Designing an antibody Fv against an actinomycete 2'-5' RNA ligase

This site on the 2'-5' RNA ligase from Actinomycetes poses a mixed chemical problem. Aspartates and arginines, which are costly to strip of water, share the surface with nonpolar prolines, alanines and a valine, and a binder has to accommodate both kinds.

Target sequence: MAHSVELLLDADTDRTIRDRWDALTDVGIRSQAAHRGPSNRPHVTVAVAAAISAAVDAELTAVAATMLPLPCRIGAPVVFGHEPFVLARLVVPSAELLELQARIHRICLPHMTTGPFPHACPGSWTPHVTLARRLHAAQLERALPLAGDDLDATFVRLRRWDGDTKTEYALS

Starting Fv: VH: QVQLVQSGAEVKKPGASVKVSCKAFGYTFLMYNIHWVRQAPGQGLEWVGWIRPVDGKTNYAQKFQGRVTMTRDTSISTAYMELSRLRSDDTAVYYCARNELDKPELDIWGQGTMVTVSS VL: DIQMTQSPSSVSASVGDRVTIACRASESVKSYLNWYQQRPGKAPQLLIYAASNLQSGVPSRFSGSGSGTDFTLTINSLQPEDFATYYCQQDRKYPYTFGGGTKLEIK

Predicted starting complex, target first:
Amino acid sequence: MAHSVELLLDADTDRTIRDRWDALTDVGIRSQAAHRGPSNRPHVTVAVAAAISAAVDAELTAVAATMLPLPCRIGAPVVFGHEPFVLARLVVPSAELLELQARIHRICLPHMTTGPFPHACPGSWTPHVTLARRLHAAQLERALPLAGDDLDATFVRLRRWDGDTKTEYALS
Amino acid sequence: QVQLVQSGAEVKKPGASVKVSCKAFGYTFLMYNIHWVRQAPGQGLEWVGWIRPVDGKTNYAQKFQGRVTMTRDTSISTAYMELSRLRSDDTAVYYCARNELDKPELDIWGQGTMVTVSS
Amino acid sequence: DIQMTQSPSSVSASVGDRVTIACRASESVKSYLNWYQQRPGKAPQLLIYAASNLQSGVPSRFSGSGSGTDFTLTINSLQPEDFATYYCQQDRKYPYTFGGGTKLEIK
Repeated sequence: MAHSVELLLDADTDRTIRDRWDALTDVGIRSQAAHRGPSNRPHVTVAVAAAISAAVDAELTAVAATMLPLPCRIGAPVVFGHEPFVLARLVVPSAELLELQARIHRICLPHMTTGPFPHACPGSWTPHVTLARRLHAAQLERALPLAGDDLDATFVRLRRWDGDTKTEYALS
Repeated sequence: QVQLVQSGAEVKKPGASVKVSCKAFGYTFLMYNIHWVRQAPGQGLEWVGWIRPVDGKTNYAQKFQGRVTMTRDTSISTAYMELSRLRSDDTAVYYCARNELDKPELDIWGQGTMVTVSS
Repeated sequence: DIQMTQSPSSVSASVGDRVTIACRASESVKSYLNWYQQRPGKAPQLLIYAASNLQSGVPSRFSGSGSGTDFTLTINSLQPEDFATYYCQQDRKYPYTFGGGTKLEIK
């Protein structure tokens, strides 16, 4: 299971994205709402690897105290891969967001046992909020109208996710 | 200690304006929105609106649109609510309250400011 | 606007009693429902958020349940400090709206 460092969204945006998850579920498309538990929240992954050591937590907490809250825009719908597809919303990659991600990456890199996943490296990172995974083409066609409008949002928290123990660690 | 401290009671005539302040202590002001909720004597609670200190964005209940202005001064961790063209049915205790940016519930409330509108 | 209806409007009870207060929304608020306590002359205080979660520092004799349109606040062993007015409030949609309140009085 992967470990990640994730940005969390303001309450209004969180609610709106959960409503989009529910809308997808209501038409028979498995969305991120299918994940149970209190740690299931809309988020943006900024670093991901097979493992990330807890040794990062003090430095990442300091980054969060300096750089959050960070206004952002949840932009256009995006589709990753080929069938089965991932449907997400793009987060507009402002200069400040790209700097935040690069700083988190530099802190985490020495603490990743097998290195970062390639799509999470600075210069290759597409910031996004996932709506649904593993969509075949007919499902994607039905899902796109339910992806909703753009949102003015705010990143408000940072967390580390340990996918092996299914534990979140608050960094802010 | 985390608290919201409001300005003192006001007595106003109909047609006047009032500006109530709400000063935050013991927490990072930009990490919370400030809501305003009023309570007429012997009545329930009524949401007036909110301000987001990080960018000054506001959201007002339609009933108050055009008469209320919410502002903040981040240098002194203070939010303000100004209500204009006062009428007798604006007589109420006005509370400020906060929500964490990622949790919509109002976890800490100010002590309230009594605004009395009478001729 | 989402209308919030509380019942009863008042209740008389004795220390040690179990008390239940109902709140009904005019449309689904899912779990976006909070409960507040207001003692006379004081500001409201948050008790329960997201329908069933106990706010930090609130005694475990308070509990919340429900989802959608029907919600319940329960006080399992009433204490003298619990005599107050209780409000439900939805934060599902703007404007945020409150129930009319339930006054809990000593019998």

All structures and binding outcomes here are computed, not measured. H: and L: mark the binder's heavy and light chains, each numbered sequentially, and residues without a prefix belong to the target. Each candidate is built on and compared with the baseline, the best design so far.

1. L:K93->R changes a CDR-L3 lysine that has no stable contact with the target. Predicted binding is flat against the baseline, and the change is not kept. The arginine finds no lasting partner either, which probably explains why the exchange matters so little here.

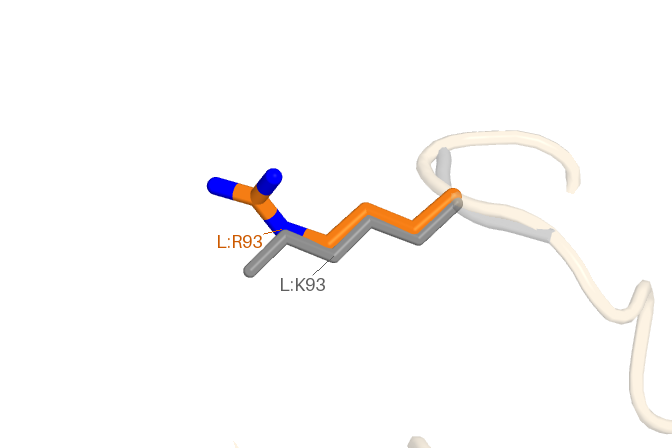
L:K93->R, with the old side chain gray and the new one orange; target residues, blue in close-ups, are too distant to appear here. The close-ups each come from a single predicted structure, whose polar contacts are dashed; the discussion ignores those that don't recur across predictions.

2. H:L101->Y replaces a CDR-H3 leucine that rests against P69 and V156 and shares a backbone-to-backbone hydrogen bond with A11. Here the change sharply lowers predicted binding. The complex cannot be modelled reliably, so the new contacts are unknown. A plausible inference is that tyrosine is too bulky or polar for this nonpolar spot.

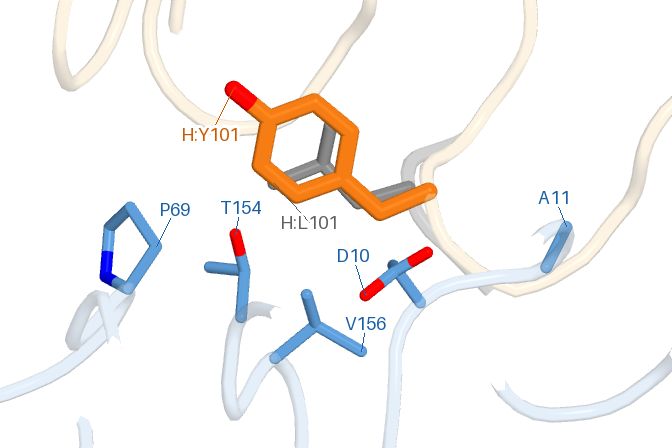
H:L101->Y among target residues D10, A11, P69, T154 and V156.

3. L:R92->G removes a CDR-L3 arginine that forms a salt bridge with D19 and a backbone hydrogen bond to R15, while lying near R15's positive charge. The model reports impaired binding. Glycine retains the hydrogen bond but loses the bridge, which seems worth more than relief from the repulsion. Added loop flexibility may also cost something.

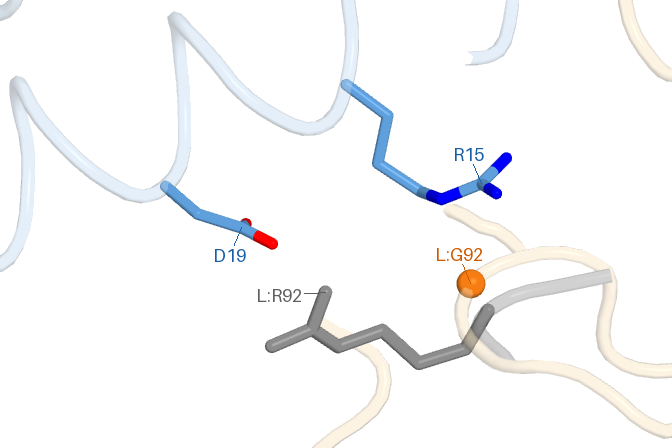
L:R92->G beside target residues R15 and D19.

4. H:D102->W alters a CDR-H3 aspartate that forms salt bridges with R41 and R157 and lies against V156 and R157. The result is predicted to be a far looser binder than the baseline. Tryptophan still touches V156 and R157, but both bridges vanish, as does the one from H:E100 to R157. Nonpolar bulk apparently cannot replace charge pairing here.

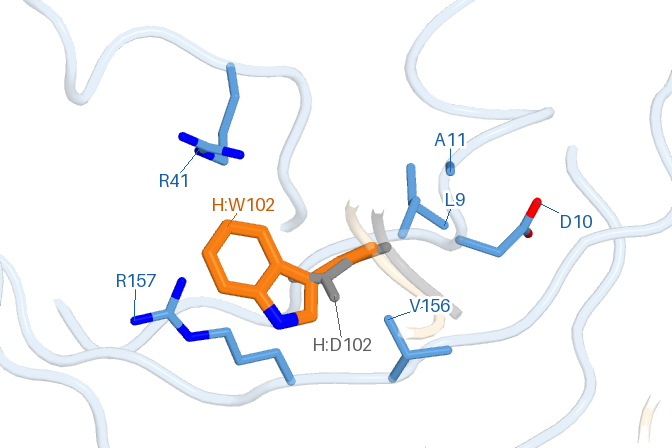
H:D102->W with target residues including R41, V156 and R157.

5. L:Y32->R exchanges a CDR-L1 tyrosine that leans on R15. Modelled binding is about level with the baseline, which stays as it is. Arginine also lies against R15 despite their like charges, and this preserved contact may explain the tolerance. Elsewhere, H:K57 settles against D152 and H:D102 loses its bridge to R41.

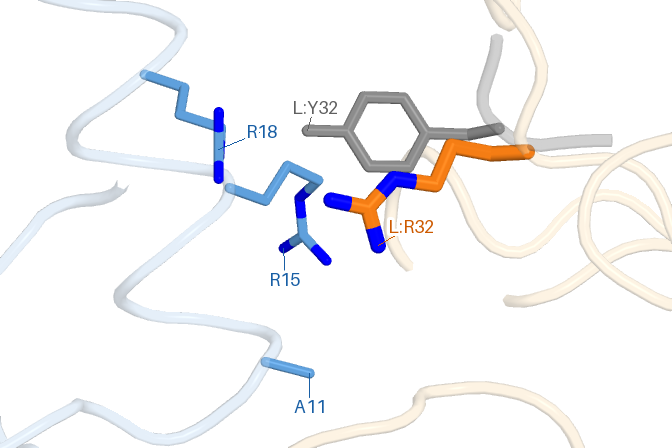
L:Y32->R near target residues A11, R15 and R18.

6. H:L101->I/L:D91->F/L:R92->E changes the leucine contacting A11, P69 and V156, plus two CDR-L3 residues with backbone hydrogen bonds to R15, the second also paired with D19. Together they greatly lower computed binding, and no dependable structure emerges. Glutamate might repel D19, and isoleucine's branching or phenylalanine's bulk might fit poorly, but their effects cannot be separated.

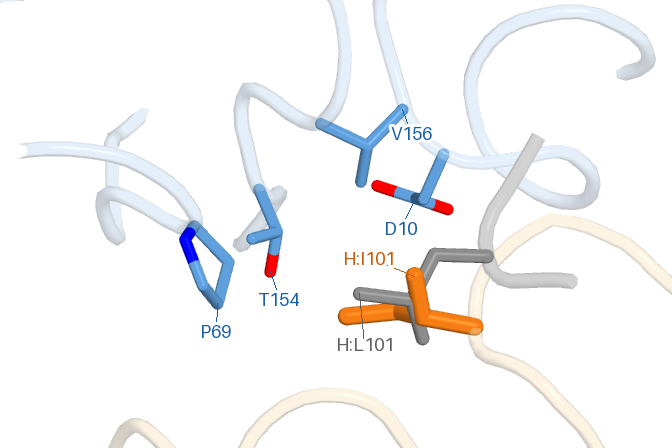
The H:L101->I change with target residues D10, P69, T154 and V156.

7. H:K57->P/L:Y32->A/L:R92->G replaces a CDR-H2 lysine that grazes D152, the tyrosine on R15, and the arginine contacting R15 and D19. The prediction is severely impaired binding, with the Fv's placement uncertain. L:R92->G is already unfavorable alone, and trimming the tyrosine or constraining the backbone with proline may add to the cost.

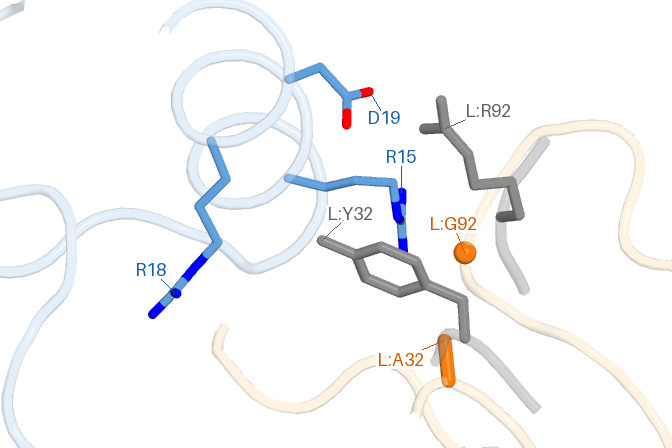
L:R92->G/L:Y32->A with target residues R15, R18 and D19.

8. L:Y94->R swaps a CDR-L3 tyrosine that both touches and hydrogen-bonds to D12. The Fv is expected to bind more loosely than the baseline. Arginine forms a salt bridge with D12, while new hydrogen bonds join L:Y96 to D12 and H:R52 to the D152 backbone. H:D102 loses R41, and L:R92's charge no longer crowds R15. These mostly attractive contacts do not explain the decline, though the ring's fit against D12 may be what is missing.

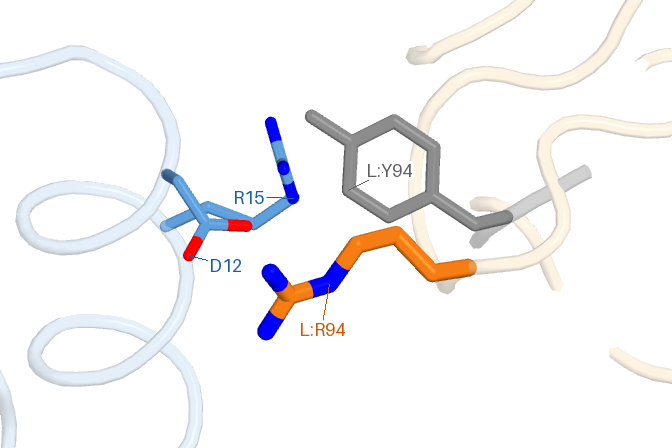
L:Y94->R alongside target residues D12 and R15.

9. H:M31->Y changes a CDR-H1 methionine that sits against P69 in a target loop. Predicted binding is down relative to the baseline. Tyrosine contacts L68 and P69 and hydrogen-bonds to the L68 backbone, but the Fv shifts on the target. Making room for the rigid ring may compromise the fit elsewhere.

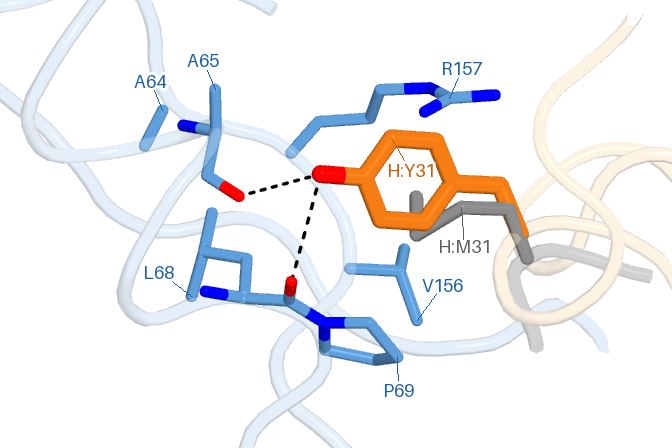
H:M31->Y with target residues including L68, P69 and V156.

10. H:E100->L replaces a CDR-H3 glutamate that forms a salt bridge with R157. Here the change raises predicted binding, and this candidate becomes the baseline. Leucine only brushes R157, and H:D102 loses its bridge to R41, so the contacts offer no clear explanation. With H:D102 already pairing with R157, a second carboxylate may cost more to dehydrate than it repays.

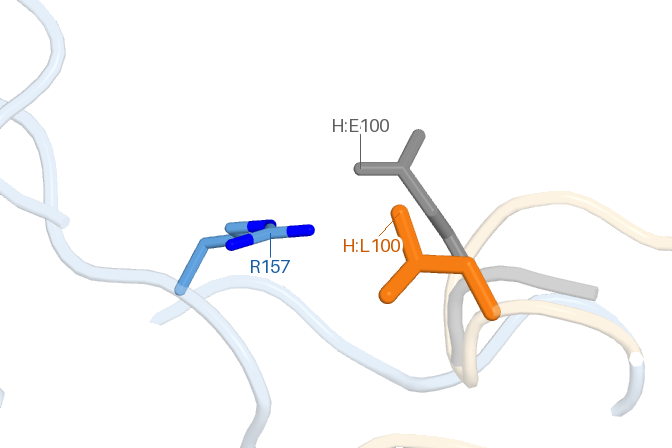
H:E100->L next to target residue R157.

11. H:L30->Y enlarges a CDR-H1 leucine that, in the new baseline, only just reaches P69. The model indicates impaired binding. Tyrosine makes fuller contact with P69, and the bridge from H:D102 to R41 returns. Neither accounts for the loss, a reminder that extra contacts need not mean a better design.

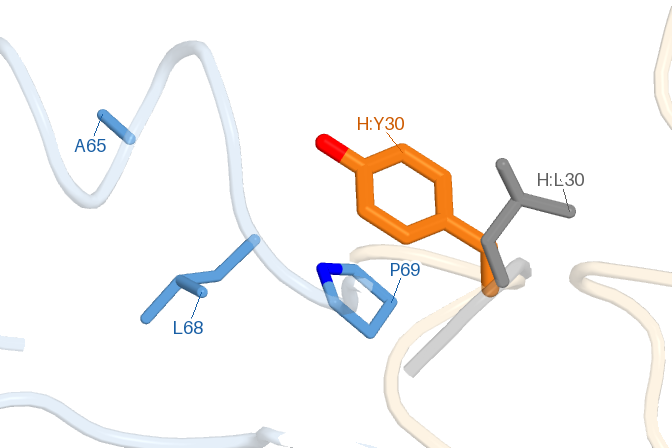
H:L30->Y near target residues A65, L68 and P69.

12. H:D102->N neutralizes the aspartate that touches V156 and pairs with R157. The Fv is predicted to be a much looser binder than the baseline, and no trustworthy arrangement is found. Asparagine nearly matches aspartate in size, so this result, together with the tryptophan one, points to the negative charge as the important feature.

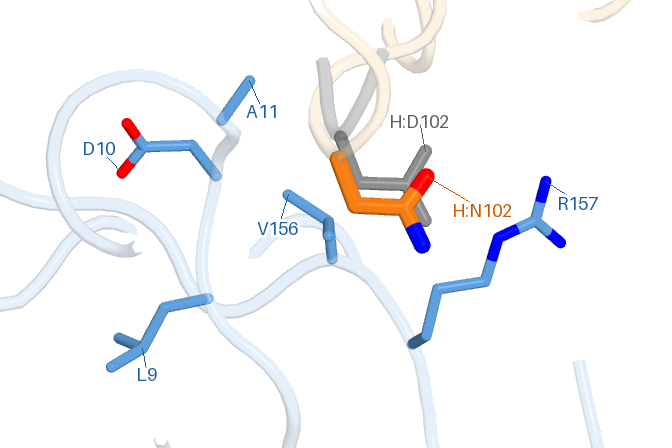
H:D102->N among target residues L9, D10, A11, V156 and R157.

13. H:D55->A/L:Q55->E/L:K93->R changes a CDR-H2 aspartate that skims P71, plus CDR-L2 and CDR-L3 residues with no persistent target contact. Computed binding is up against the baseline, and all three changes carry forward. H:A55 nestles against P71, L:R93 forms a salt bridge with D19, and L:E55 remains without a steady partner. H:R52 now lies against D10 and bridges to both D10 and D12. Removing the aspartate may suit the nonpolar proline and free H:R52 for the target's acids. Still, no single change can take the credit, and L:K93->R alone is neutral in the starting design.

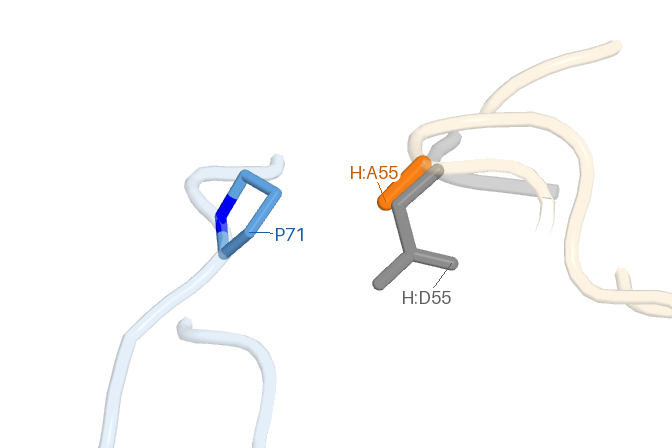
The H:D55->A change beside target residue P71.

14. H:A55->L/L:Y32->F/L:Y94->F enlarges the alanine on P71 and removes the hydroxyls from the tyrosine on R15 and the tyrosine hydrogen-bonded to D12. Here the combination steeply lowers modelled binding. H:L55 still meets P71, and L:F94 touches D12 without the hydrogen bond. L:F32 has no stable contact, and L:K30 loses its salt bridge to D19. The hydroxyls may help seat the light chain on this charged helix, although the larger leucine could share the blame.

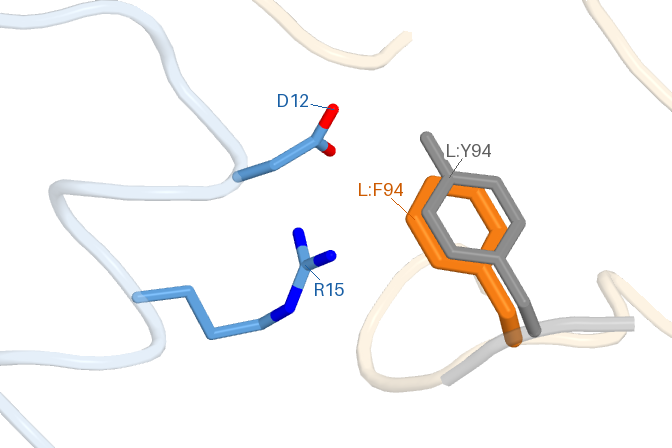
The L:Y94->F change with target residues D12 and R15.

15. H:K57->I replaces the CDR-H2 lysine, which now rests against D152. The model gives improved binding, and the change is kept. Isoleucine makes only glancing contact with D152, and H:P104 no longer rests on A11, so the contacts do not explain the gain. Isoleucine might instead steady the binder's local backbone.

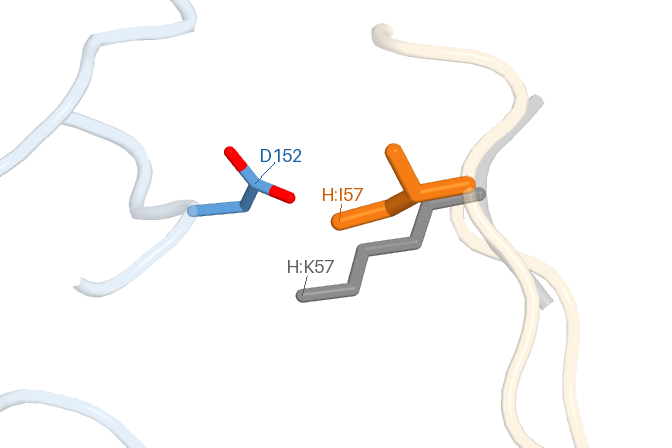
H:K57->I beside target residue D152.

Candidate 15 is the best design overall, with predicted binding far better than at the start and a confidently modelled interface. It carries H:D55->A/H:K57->I/H:E100->L/L:Q55->E/L:K93->R.

Final Fv: VH: QVQLVQSGAEVKKPGASVKVSCKAFGYTFLMYNIHWVRQAPGQGLEWVGWIRPVAGITNYAQKFQGRVTMTRDTSISTAYMELSRLRSDDTAVYYCARNLLDKPELDIWGQGTMVTVSS VL: DIQMTQSPSSVSASVGDRVTIACRASESVKSYLNWYQQRPGKAPQLLIYAASNLESGVPSRFSGSGSGTDFTLTINSLQPEDFATYYCQQDRRYPYTFGGGTKLEIK

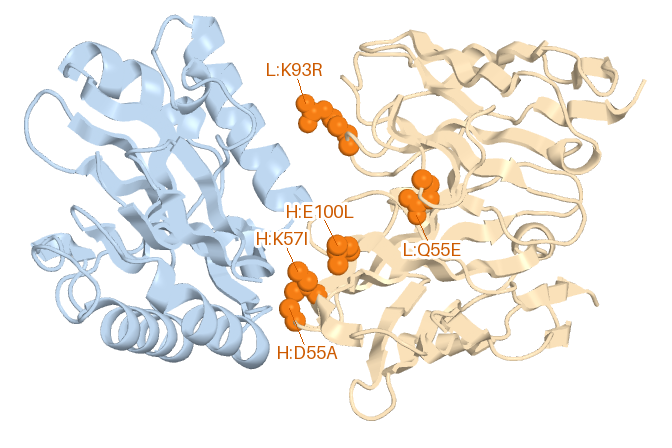
The whole final complex, with the target pale blue, the binder pale orange and side chains that differ from the start as orange spheres.

The predictions favor a CDR-H3 with leucine at H:101, against P69 and V156, and aspartate at H:102, paired with R157. Nonpolar H:M31, H:V54 and H:A55 cover P69 and P71. At the lightly contacting positions, leucine at H:100 and isoleucine at H:57 are preferred to the original charged residues.

The target's acidic stretch is met mainly by positive side chains: H:R52 for D10 and D12, L:K30 for D19 and D22, and L:R92 and L:R93 for D19. Of these, only L:R92 has its value supported by a single change. Tyrosine is favored at L:94 against D12, while L:32 accepts tyrosine or arginine against R15.

The predictions argue against neutralizing H:102, placing tyrosine at H:30, H:31 or H:101, putting glycine at L:92, or putting arginine at L:94. They also give no reason to preserve every salt bridge, since the one to R41 appears dispensable.